Side-chain substitutions in a nanobody against a DUF2795 domain

The surface covered by this nanobody was a largely helical face of a DUF2795 domain-containing protein from an Armatimonadota bacterium. It combined a stretch rich in aromatic and aliphatic side chains near the N-terminus with helices farther along, where hydrophobic residues sat among charged ones. Every structure here was modelled, and each effect on binding came from a calculation on the interface, not from an experiment.

Target sequence: MGGGFGAFLAHSNIVNFIKDVDFPCSKQDLINHAEDHNAPQKIIEALEKLPDKEYTSIADVTENMVKSKV

Starting nanobody: QVQLVESGGGLVQAGGSLRLSCAASGYVLSIIRMGWFRQAPGKEREGVAAMDLLIDEPLYADSVKGRFTISRDKGKNTVYLQMDSLKPEDTATYYCAARTVPSGGNKFTHWGQGTQVTVSS

The predicted pose of the binder on its target:
Amino acid sequence: MGGGFGAFLAHSNIVNFIKDVDFPCSKQDLINHAEDHNAPQKIIEALEKLPDKEYTSIADVTENMVKSKV
Amino acid sequence: QVQLVESGGGLVQAGGSLRLSCAASGYVLSIIRMGWFRQAPGKEREGVAAMDLLIDEPLYADSVKGRFTISRDKGKNTVYLQMDSLKPEDTATYYCAARTVPSGGNKFTHWGQGTQVTVSS
């Protein structure tokens, strides 16, 4: 991998901390999973802002995160 | 389907400043990260700066830290790259890129056409 390009792509993000969670799940399930995987506090805080609903996929989670910032 | 349009490139003297803009359109809810890459002739494309759009967290290449600032307009799905204290080695084509879900994995899956930045000595 190109050094700067590859390292830049490998930077951790919220998806990396919830990718193996069992769907469907709750907001608290997402938070617990991320905490178990040592997610930075900024990631946990972002998950805490999600609506209380049942989540069905990674895309469902991230789209709700985008909507809540609008 | 996501489209990215860059603007703001140009010719500037060393020590000067430029501000690049990248506007996203289409299915913008799918975008979780936007960033800037650059490529000079004969060199590999390299990451410059990126913004995690879910947590508003920036990332910078060491070569531009303290000189470049990435920011976003939260209402318009637009990211900016403020480039200060420009050097001739910053000369490159600058590309906006976006990472989307569910596709793309850890890759930037959408790219703009690029905008030229030329820094003269």
């Amino acid at each position: 991998m190109g050094g700067g390009f590859g390292a830049f792509l490998a930077h951790s993000n919220i998806v990396n901390f919830i990718k193996d969670v069992d769907f469907p799940c709750s907001k608290q399930d997402l938070i617990n999973h991320a905490e178990d995987h040592n997610a930075p506090q900024k990631i946990i805080e972002a998950l805490e802002k999600l609506p209380d609903k049942e989540y069905t996929s990674i895309a469902d989670v991230t789209e709700n995160m985008v909507k809540s910032k609008v | 389907q996501v489209q990215l349009v860059e603007s703001g490139g140009g010719l500037v003297q060393a020590g000067g400043s430029l501000r690049l803009s990248c506007a996203a359109s289409g299915y913008v809810l799918s975008i979780i990260r936007m960033g800037w890459f650059r490529q000079a002739p004969g060199k590999e494309r390299e990451g410059v700066a990126a913004m995690d759009l879910l947590i508003d967290e920036p990332l910078y290449a060491d070569s531009v830290k303290g000189r470049f600032t990435i920011s976003r307009d939260k209402g318009k799905n637009t990211v900016y790259l403020q480039m200060d204290s420009l050097k001739p080695e910053d000369t490159a084509t600058y590309y906006c890129a976006a990472r989307t879900v569910p596709s793309g994995g850890n890759k930037f899956t959408h790219w703009g056409q690029g905008t030229q930045v030329t820094v003269s000595s």

Residues were numbered sequentially along each chain, not by an antibody scheme. Each trial was compared with the reference, the best design up to that point, and a variant was carried forward only if it became the new reference. Substituted residues always belonged to the binder, and the residues they touched to the target.

Trial 1 made D52Y/L59R in CDR2. Asp52 had grazed Asn13 and Ile14, while Leu59 had rested on Phe8 and His11. The variant came out far behind in the prediction, with no reliable pose. A charge beside the target's Phe8 or a bulky ring at 52 could each have been responsible.

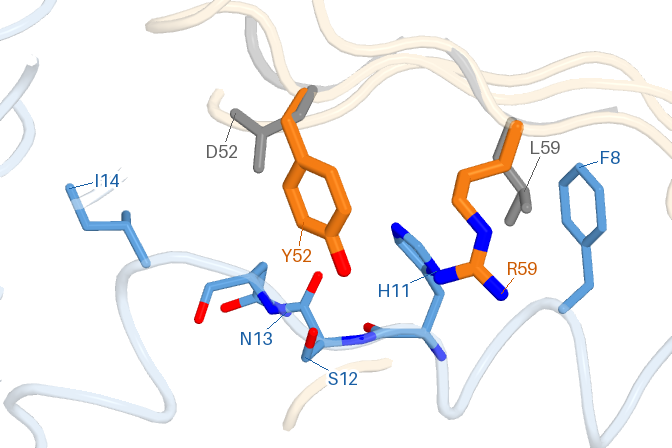
D52Y/L59R overlaid on the reference pose near target Phe8 and His11 to Ile14, with old side chains gray, new ones orange and target residues blue. These views use one predicted model apiece and draw its polar contacts as dashes; a bond that most other predictions lack is treated as absent in the text.

Trial 2 tested R33H in CDR1, where arginine had lain against His11 and hydrogen-bonded to the backbone of His11 and Ser12. The prediction was essentially unchanged. In a shifted pose, His33 met Leu9 and Asn13, and the binder's Ala50 and Leu59 reached target Phe5. New packing may have offset the lost hydrogen bonds.

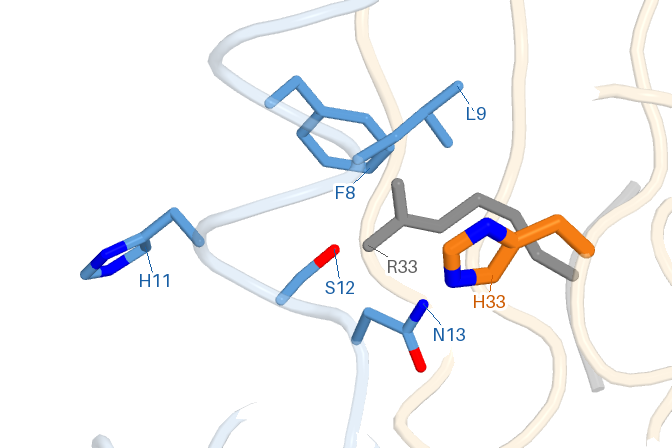
R33H beside target Phe8, Leu9, His11, Ser12 and Asn13.

Trial 3 combined Y27F/I55R. Tyr27 in CDR1 had packed against and hydrogen-bonded to Glu63, and Ile55 in CDR2 had leaned on Lys42 and Ile43. A much weaker binder was expected, and the complex could not be placed with confidence. Phenylalanine lacked the hydroxyl for Glu63, and arginine brought positive charge toward the target's Lys42; either might have hurt.

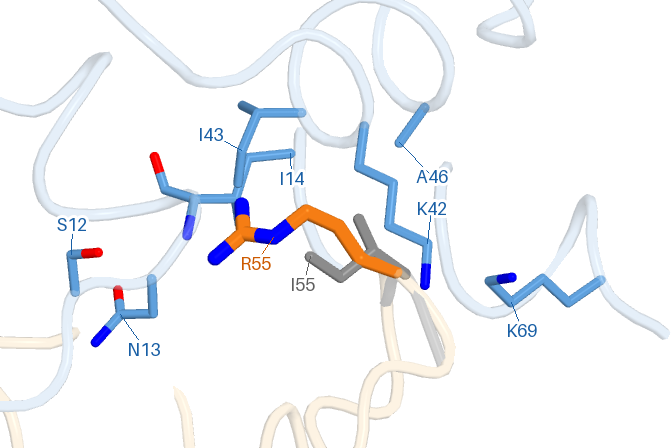
I55R overlaid on the reference pose near target Lys42, Ile43 and Ala46.

Trial 4 introduced I32T/D52G/L54I/L59F. Ile32 had touched Thr62, Asp52 had brushed Asn13 and Ile14, and Leu59 had covered Phe8 and His11. Leu54 had nestled among Ile14, Thr62 and Met65, its backbone hydrogen-bonded to Lys69. The prediction put this variant far behind, without a dependable pose. Three hydrophobic contacts were altered at once, so no single cause could be assigned.

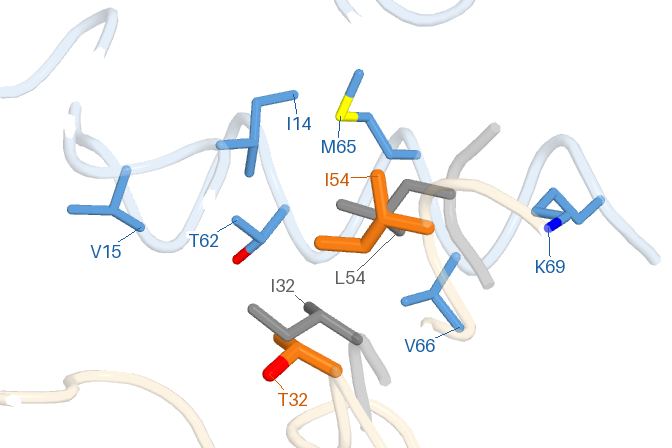
I32T and L54I with target Ile14, Thr62, Met65 and Val66.

Trial 5 was N106F in CDR3, where asparagine had only skimmed Leu9, Asn13 and Asn16. It came out about level in the prediction. Phe106 found no lasting partner, although the binder's Arg33 and Phe37 gained contact with target Leu9. The ring apparently added little from this position.

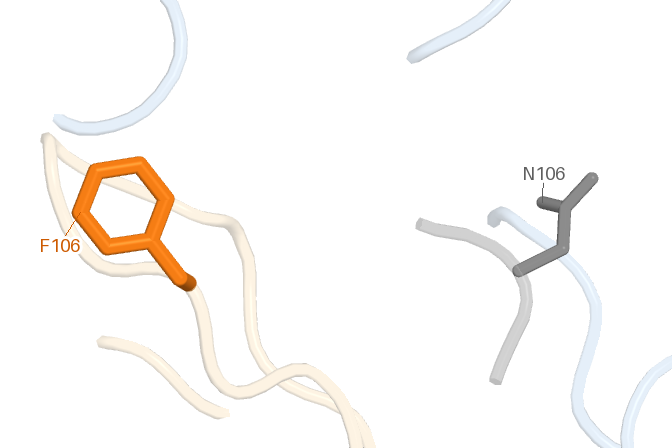
N106F with the earlier binder overlaid on the new pose and no target residue near enough to draw.

Trial 6 made E57H at a CDR2 glutamate in marginal contact with His11 and Lys42. The variant was expected to be a far weaker binder, and no convincing pose emerged. Such light contacts did not explain the drop, though negative charge near the target's Lys42 may have mattered.

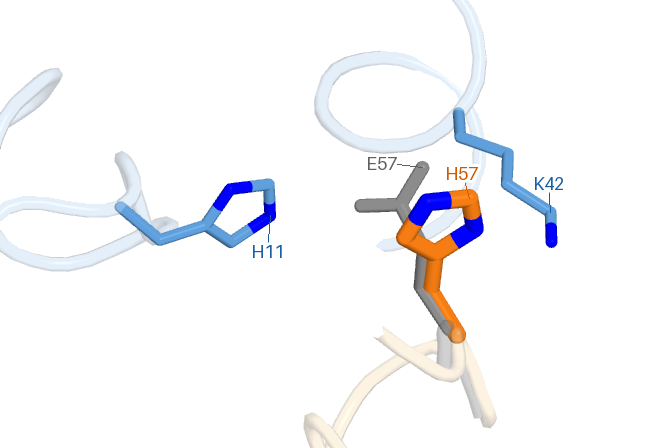
E57H overlaid on the reference pose beside target His11 and Lys42.

Trial 7 applied D52G/L53I/E57P/R99I. The three CDR2 residues had made glancing contacts: Asp52 with Asn13 and Ile14, Leu53 with Lys69, and Glu57 with His11 and Lys42. Arg99 in CDR3 had hydrogen-bonded to Asn13. This set fell behind in the prediction, and its placement was uncertain. Glycine and proline together could have changed the shape of CDR2.

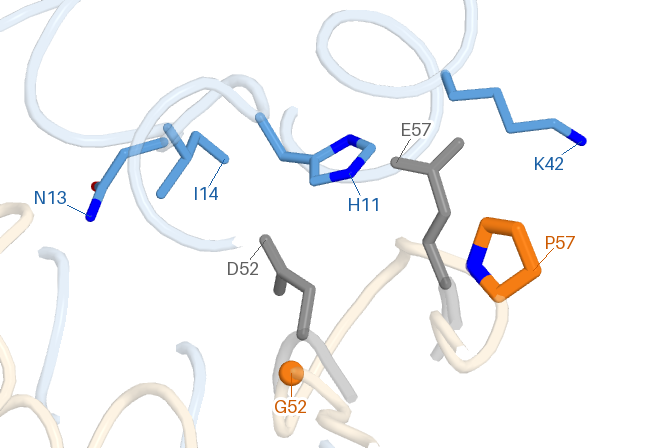
D52G and E57P near target His11, Asn13, Ile14 and Lys42.

Trial 8 paired Y27H/A50I, changing the tyrosine bonded to Glu63 and a CDR2 alanine that sat against Phe8. A weaker binder was expected, with no trustworthy pose. Histidine may have fallen short of Glu63, or isoleucine may have crowded Phe8.

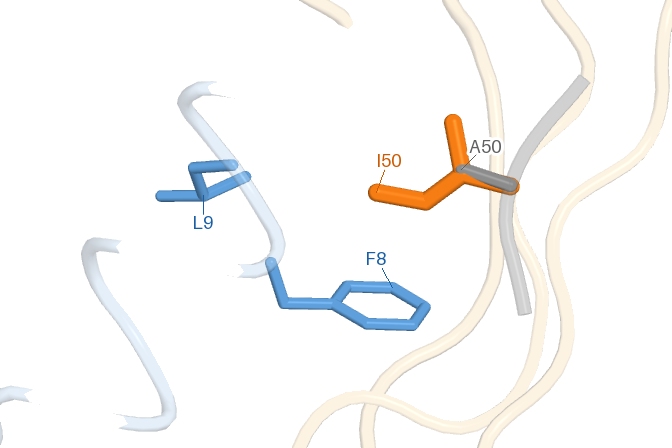
A50I next to target Phe8 and Leu9.

Trial 9 tested K107Y at a CDR3 lysine that had barely reached Leu9. It came out ahead in the prediction and became the reference. The pose shifted, and Tyr107 lay against His11 and Val15. The binder's Arg33 gained contact with target Leu9 but lost its bond to the Ser12 backbone. A broad ring probably suited this partly hydrophobic patch better than a flexible, charged chain.

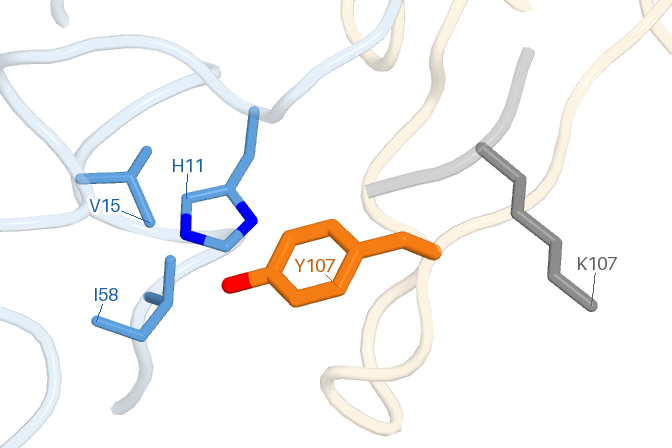
K107Y near target His11, Val15 and Ile58, with the earlier binder overlaid on the new pose.

Trial 10 brought in I31M/I32Y/I55W/A97R. Ile31 had grazed Val66, Ile32 had rested on Thr62, Ile55 had met Lys42 and Ile43, and Ala97 had brushed Leu9. The result was far behind the new reference in the prediction, and no pose was well supported. Several side chains grew considerably, so crowding was a plausible cause.

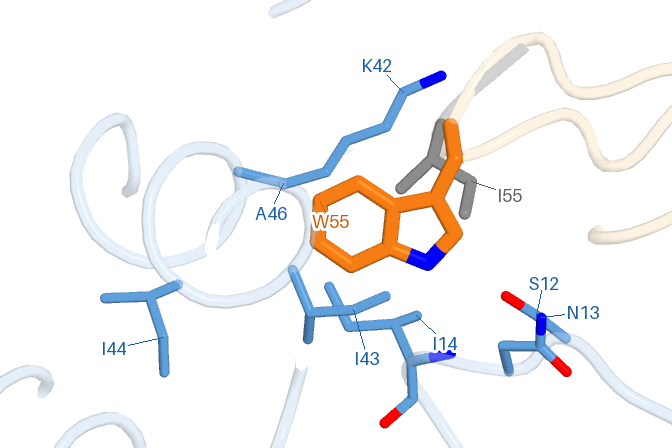
I55W overlaid on the reference pose near target Lys42, Ile43, Ile44 and Ala46.

Trial 11 made L29G/R33I/V101L/S103R. Leu29 in CDR1 had spanned Glu63, Val66 and Lys67, and Arg33 had touched Leu9. In CDR3, Val101 had sat on Ala59, which Ser103 just reached. The variant was expected to bind more weakly. Ile33 packed against Leu9 and His11, and Arg103 formed salt bridges with Asp60 and Glu63. However, Gly29 and Leu101 kept only faint contacts, and the binder's Tyr27 and Tyr107 lost packing on target Glu63 and Val15, respectively. The new charge pairs apparently could not repay those losses.

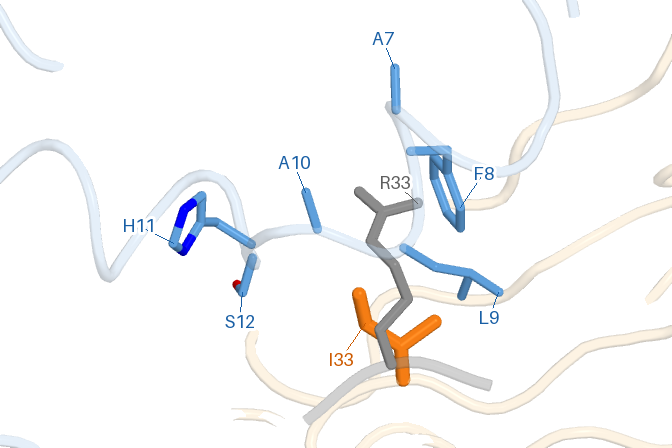
R33I beside the target stretch from Ala7 to Ser12.

Trial 12 combined L29G/D52Y/L54V/E57Y. Leu29 had covered Glu63, Val66 and Lys67, and Leu54 had covered Ile14, Thr62 and Met65. Asp52 had hydrogen-bonded to Ser12, while Glu57 had skimmed Asn13 and Lys42. The prediction placed it far behind and gave no reliable complex. Shrinking both leucines probably removed useful packing, though the tyrosines may also have interfered.

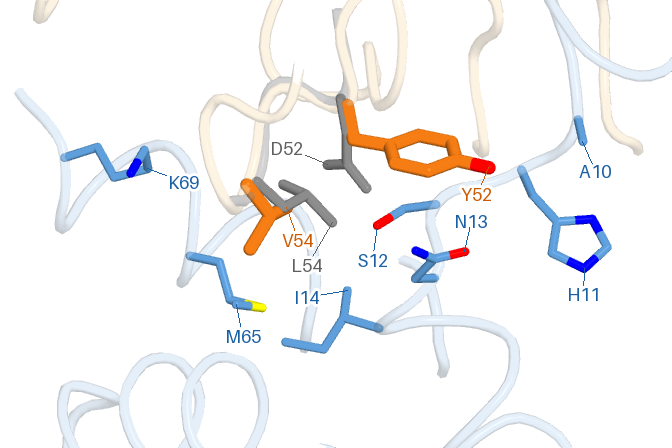
D52Y and L54V overlaid on the reference pose near target Ser12, Ile14, Met65 and Lys69.

Trial 13 was L53Y, at a CDR2 leucine that had only brushed Lys69. A much weaker binder was expected, and its position on the target was unresolved. That slight contact offered no explanation; the leucine may instead have supported the loop's shape.

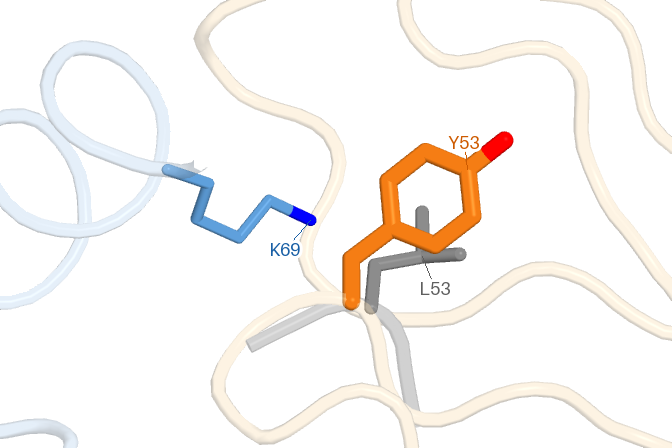
L53Y beside target Lys69.

Trial 14 introduced L29D/R33L/L54I/Y107F. Leu29 had packed against Glu63, Val66 and Lys67, Arg33 against Leu9, Leu54 against Ile14, Thr62 and Met65, and Tyr107 against His11 and Val15. It landed far behind in the prediction, without a credible pose. Aspartate next to the target's Glu63 was one suspect, since it would trade hydrophobic contact for charge repulsion.

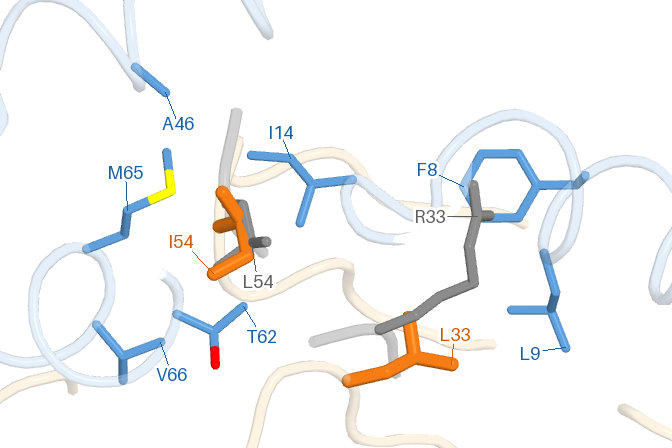
R33L and L54I with target Phe8, Leu9, Ile14, Thr62 and Met65.

Trial 15 applied A50K/E57A/R99P/Y107N. Ala50 had touched Phe8, Glu57 had grazed Asn13 and Lys42, Arg99 had hydrogen-bonded to the Leu9 backbone, and Tyr107 had lain on His11 and Val15. Binding was expected to be much weaker, and no pose could be trusted. Among other possible costs, the variant put a long, charged chain against Phe8 and gave up the ring at 107.

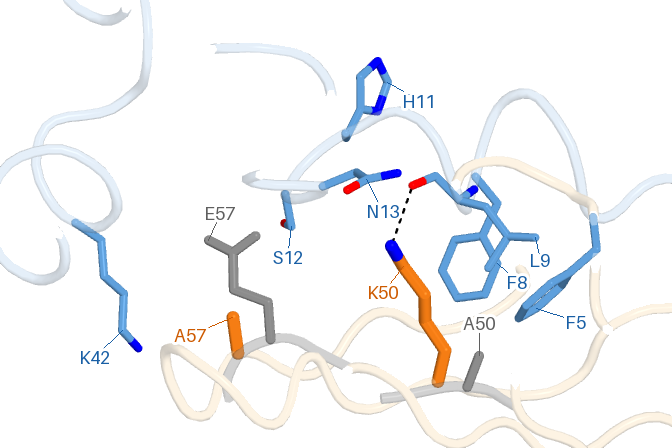
A50K and E57A near target Phe5, Phe8, His11 and Lys42.

Trial 16 paired V28T/R33M in CDR1. Val28 had no persistent partner, and Arg33 had rested on Leu9. The pair was expected to give a stronger binder and became the reference. Thr28 stayed off the target, while Met33 met His11. The binder's Arg99 gained a hydrogen bond to the target's Phe8 backbone and Val101 reached Ile58, although Tyr107 left Val15. Flexible, uncharged methionine may have fitted this stretch well, but its effect was not separated from that of Thr28.

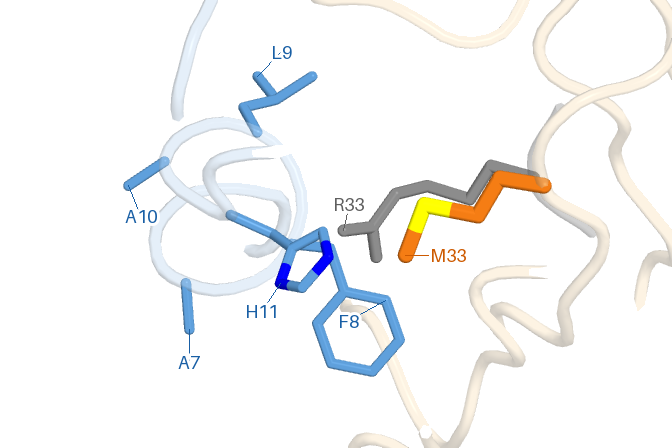
R33M beside the target stretch from Ala7 to His11.

Trial 17 made I31V/D52N/R99L/G104S. Ile31 had grazed Val66, Asp52 had hydrogen-bonded to His11, Arg99 had bonded to the Phe8 backbone, and Gly104 had no steady partner. This variant came out ahead in the prediction and took over as the reference. In a shifted pose, Asn52 hydrogen-bonded to both the side chain and backbone of Ser12. Val31 and Leu99 touched the target only lightly, and Ser104 made no lasting contact. The binder's Met33 moved from His11 to Leu9 and Asn13, and Ala50 gained Phe5, while Phe37 left Phe8 and Leu54 left Thr62. An amide can donate hydrogen bonds as well as accept them, which may have helped at Ser12, but no substitution was isolated.

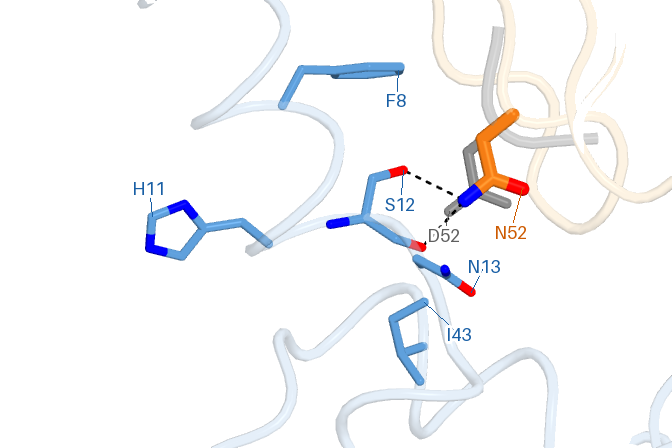
D52N near target Phe8, His11, Ser12, Asn13 and Ile43.

Trial 18 tested V101L, where valine had packed against Ala59 and Thr62. The prediction put it far behind. Leu101 kept Thr62 but exchanged Ala59 for Val15. The binder's Tyr27 lost its packing on target Glu63, and Asn52 lost its side-chain bond to Ser12 while still touching that residue. The longer side chain seemingly disturbed the fit well beyond its own site.

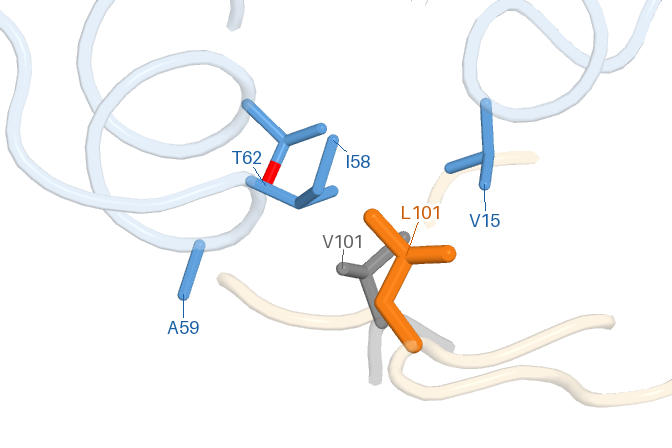
V101L among target Val15, Ile58, Ala59 and Thr62.

Trial 19 made V101L/S103R, changing the same valine on Ala59 and Thr62 and a serine with no stable contact. A far weaker binder was expected. Leu101 again met Val15 and Thr62, while Arg103 merely brushed Asn13, without the salt bridges of trial 11. The binder's Ile32 lost target Thr62, Met33 lost Asn13, and Asn52 lost its side-chain bond to Ser12. Arginine apparently did not offset the leucine's cost.

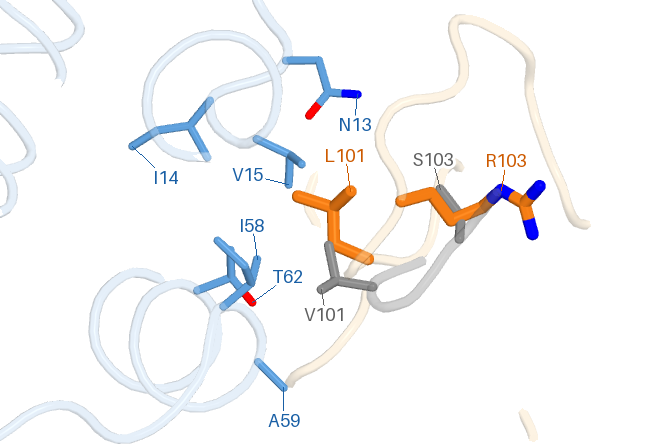
V101L/S103R near target Asn13, Val15, Ala59 and Thr62.

The best design overall was that of trial 17, carrying V28T/I31V/R33M/D52N/R99L/G104S/K107Y. It was expected to be a far stronger binder than the start, although its modelled interface was only moderately confident.

Final nanobody: QVQLVESGGGLVQAGGSLRLSCAASGYTLSVIMMGWFRQAPGKEREGVAAMNLLIDEPLYADSVKGRFTISRDKGKNTVYLQMDSLKPEDTATYYCAALTVPSSGNYFTHWGQGTQVTVSS

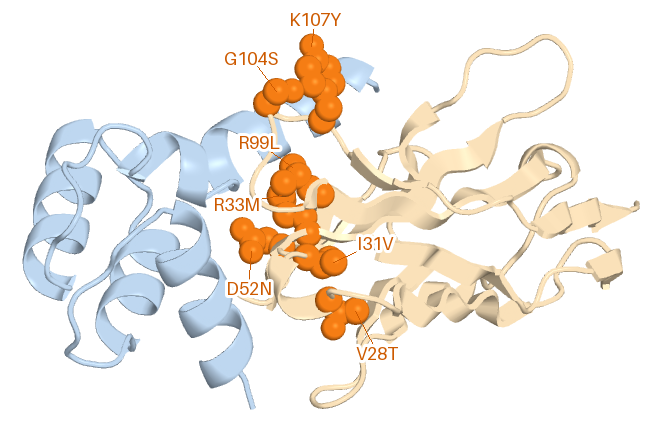
The whole final complex, with the target pale blue, the binder pale orange and side chains differing from the start as orange spheres.

On this target, the predictions favored hydrophobic cover for Phe5, Phe8 and Leu9, supplied chiefly by the binder's Met33, Phe37, small Ala50, Leu59 and Phe108. Alongside, binder amides at 52 and 106 hydrogen-bonded to target Ser12 and to Asn13 and Asn16, respectively. Tyrosine was favored over lysine at 107, though it was not among the final model's main contacts.

Along the target's C-terminal helix, the favored design used aliphatic side chains: Leu29 on Glu63, Val66 and Lys67, Ile32 on Thr62, Leu54 on Met65 and Val66, and compact Val101 on Ala59 and Thr62. The binder's Tyr27 hydrogen-bonded to target Glu63, Asp56 paired with Lys69, and Ile55 covered Lys42 and Ile43.

The clearest substitutions to avoid were L53Y, E57H and V101L, each strongly disfavored on its own. With less certainty, because they came only in combinations, the predictions also argued against bulk or charge at binder positions 50 and 59, tyrosine or glycine at 52, and replacing Tyr27, Leu29, Ile32, Leu54 or Ile55.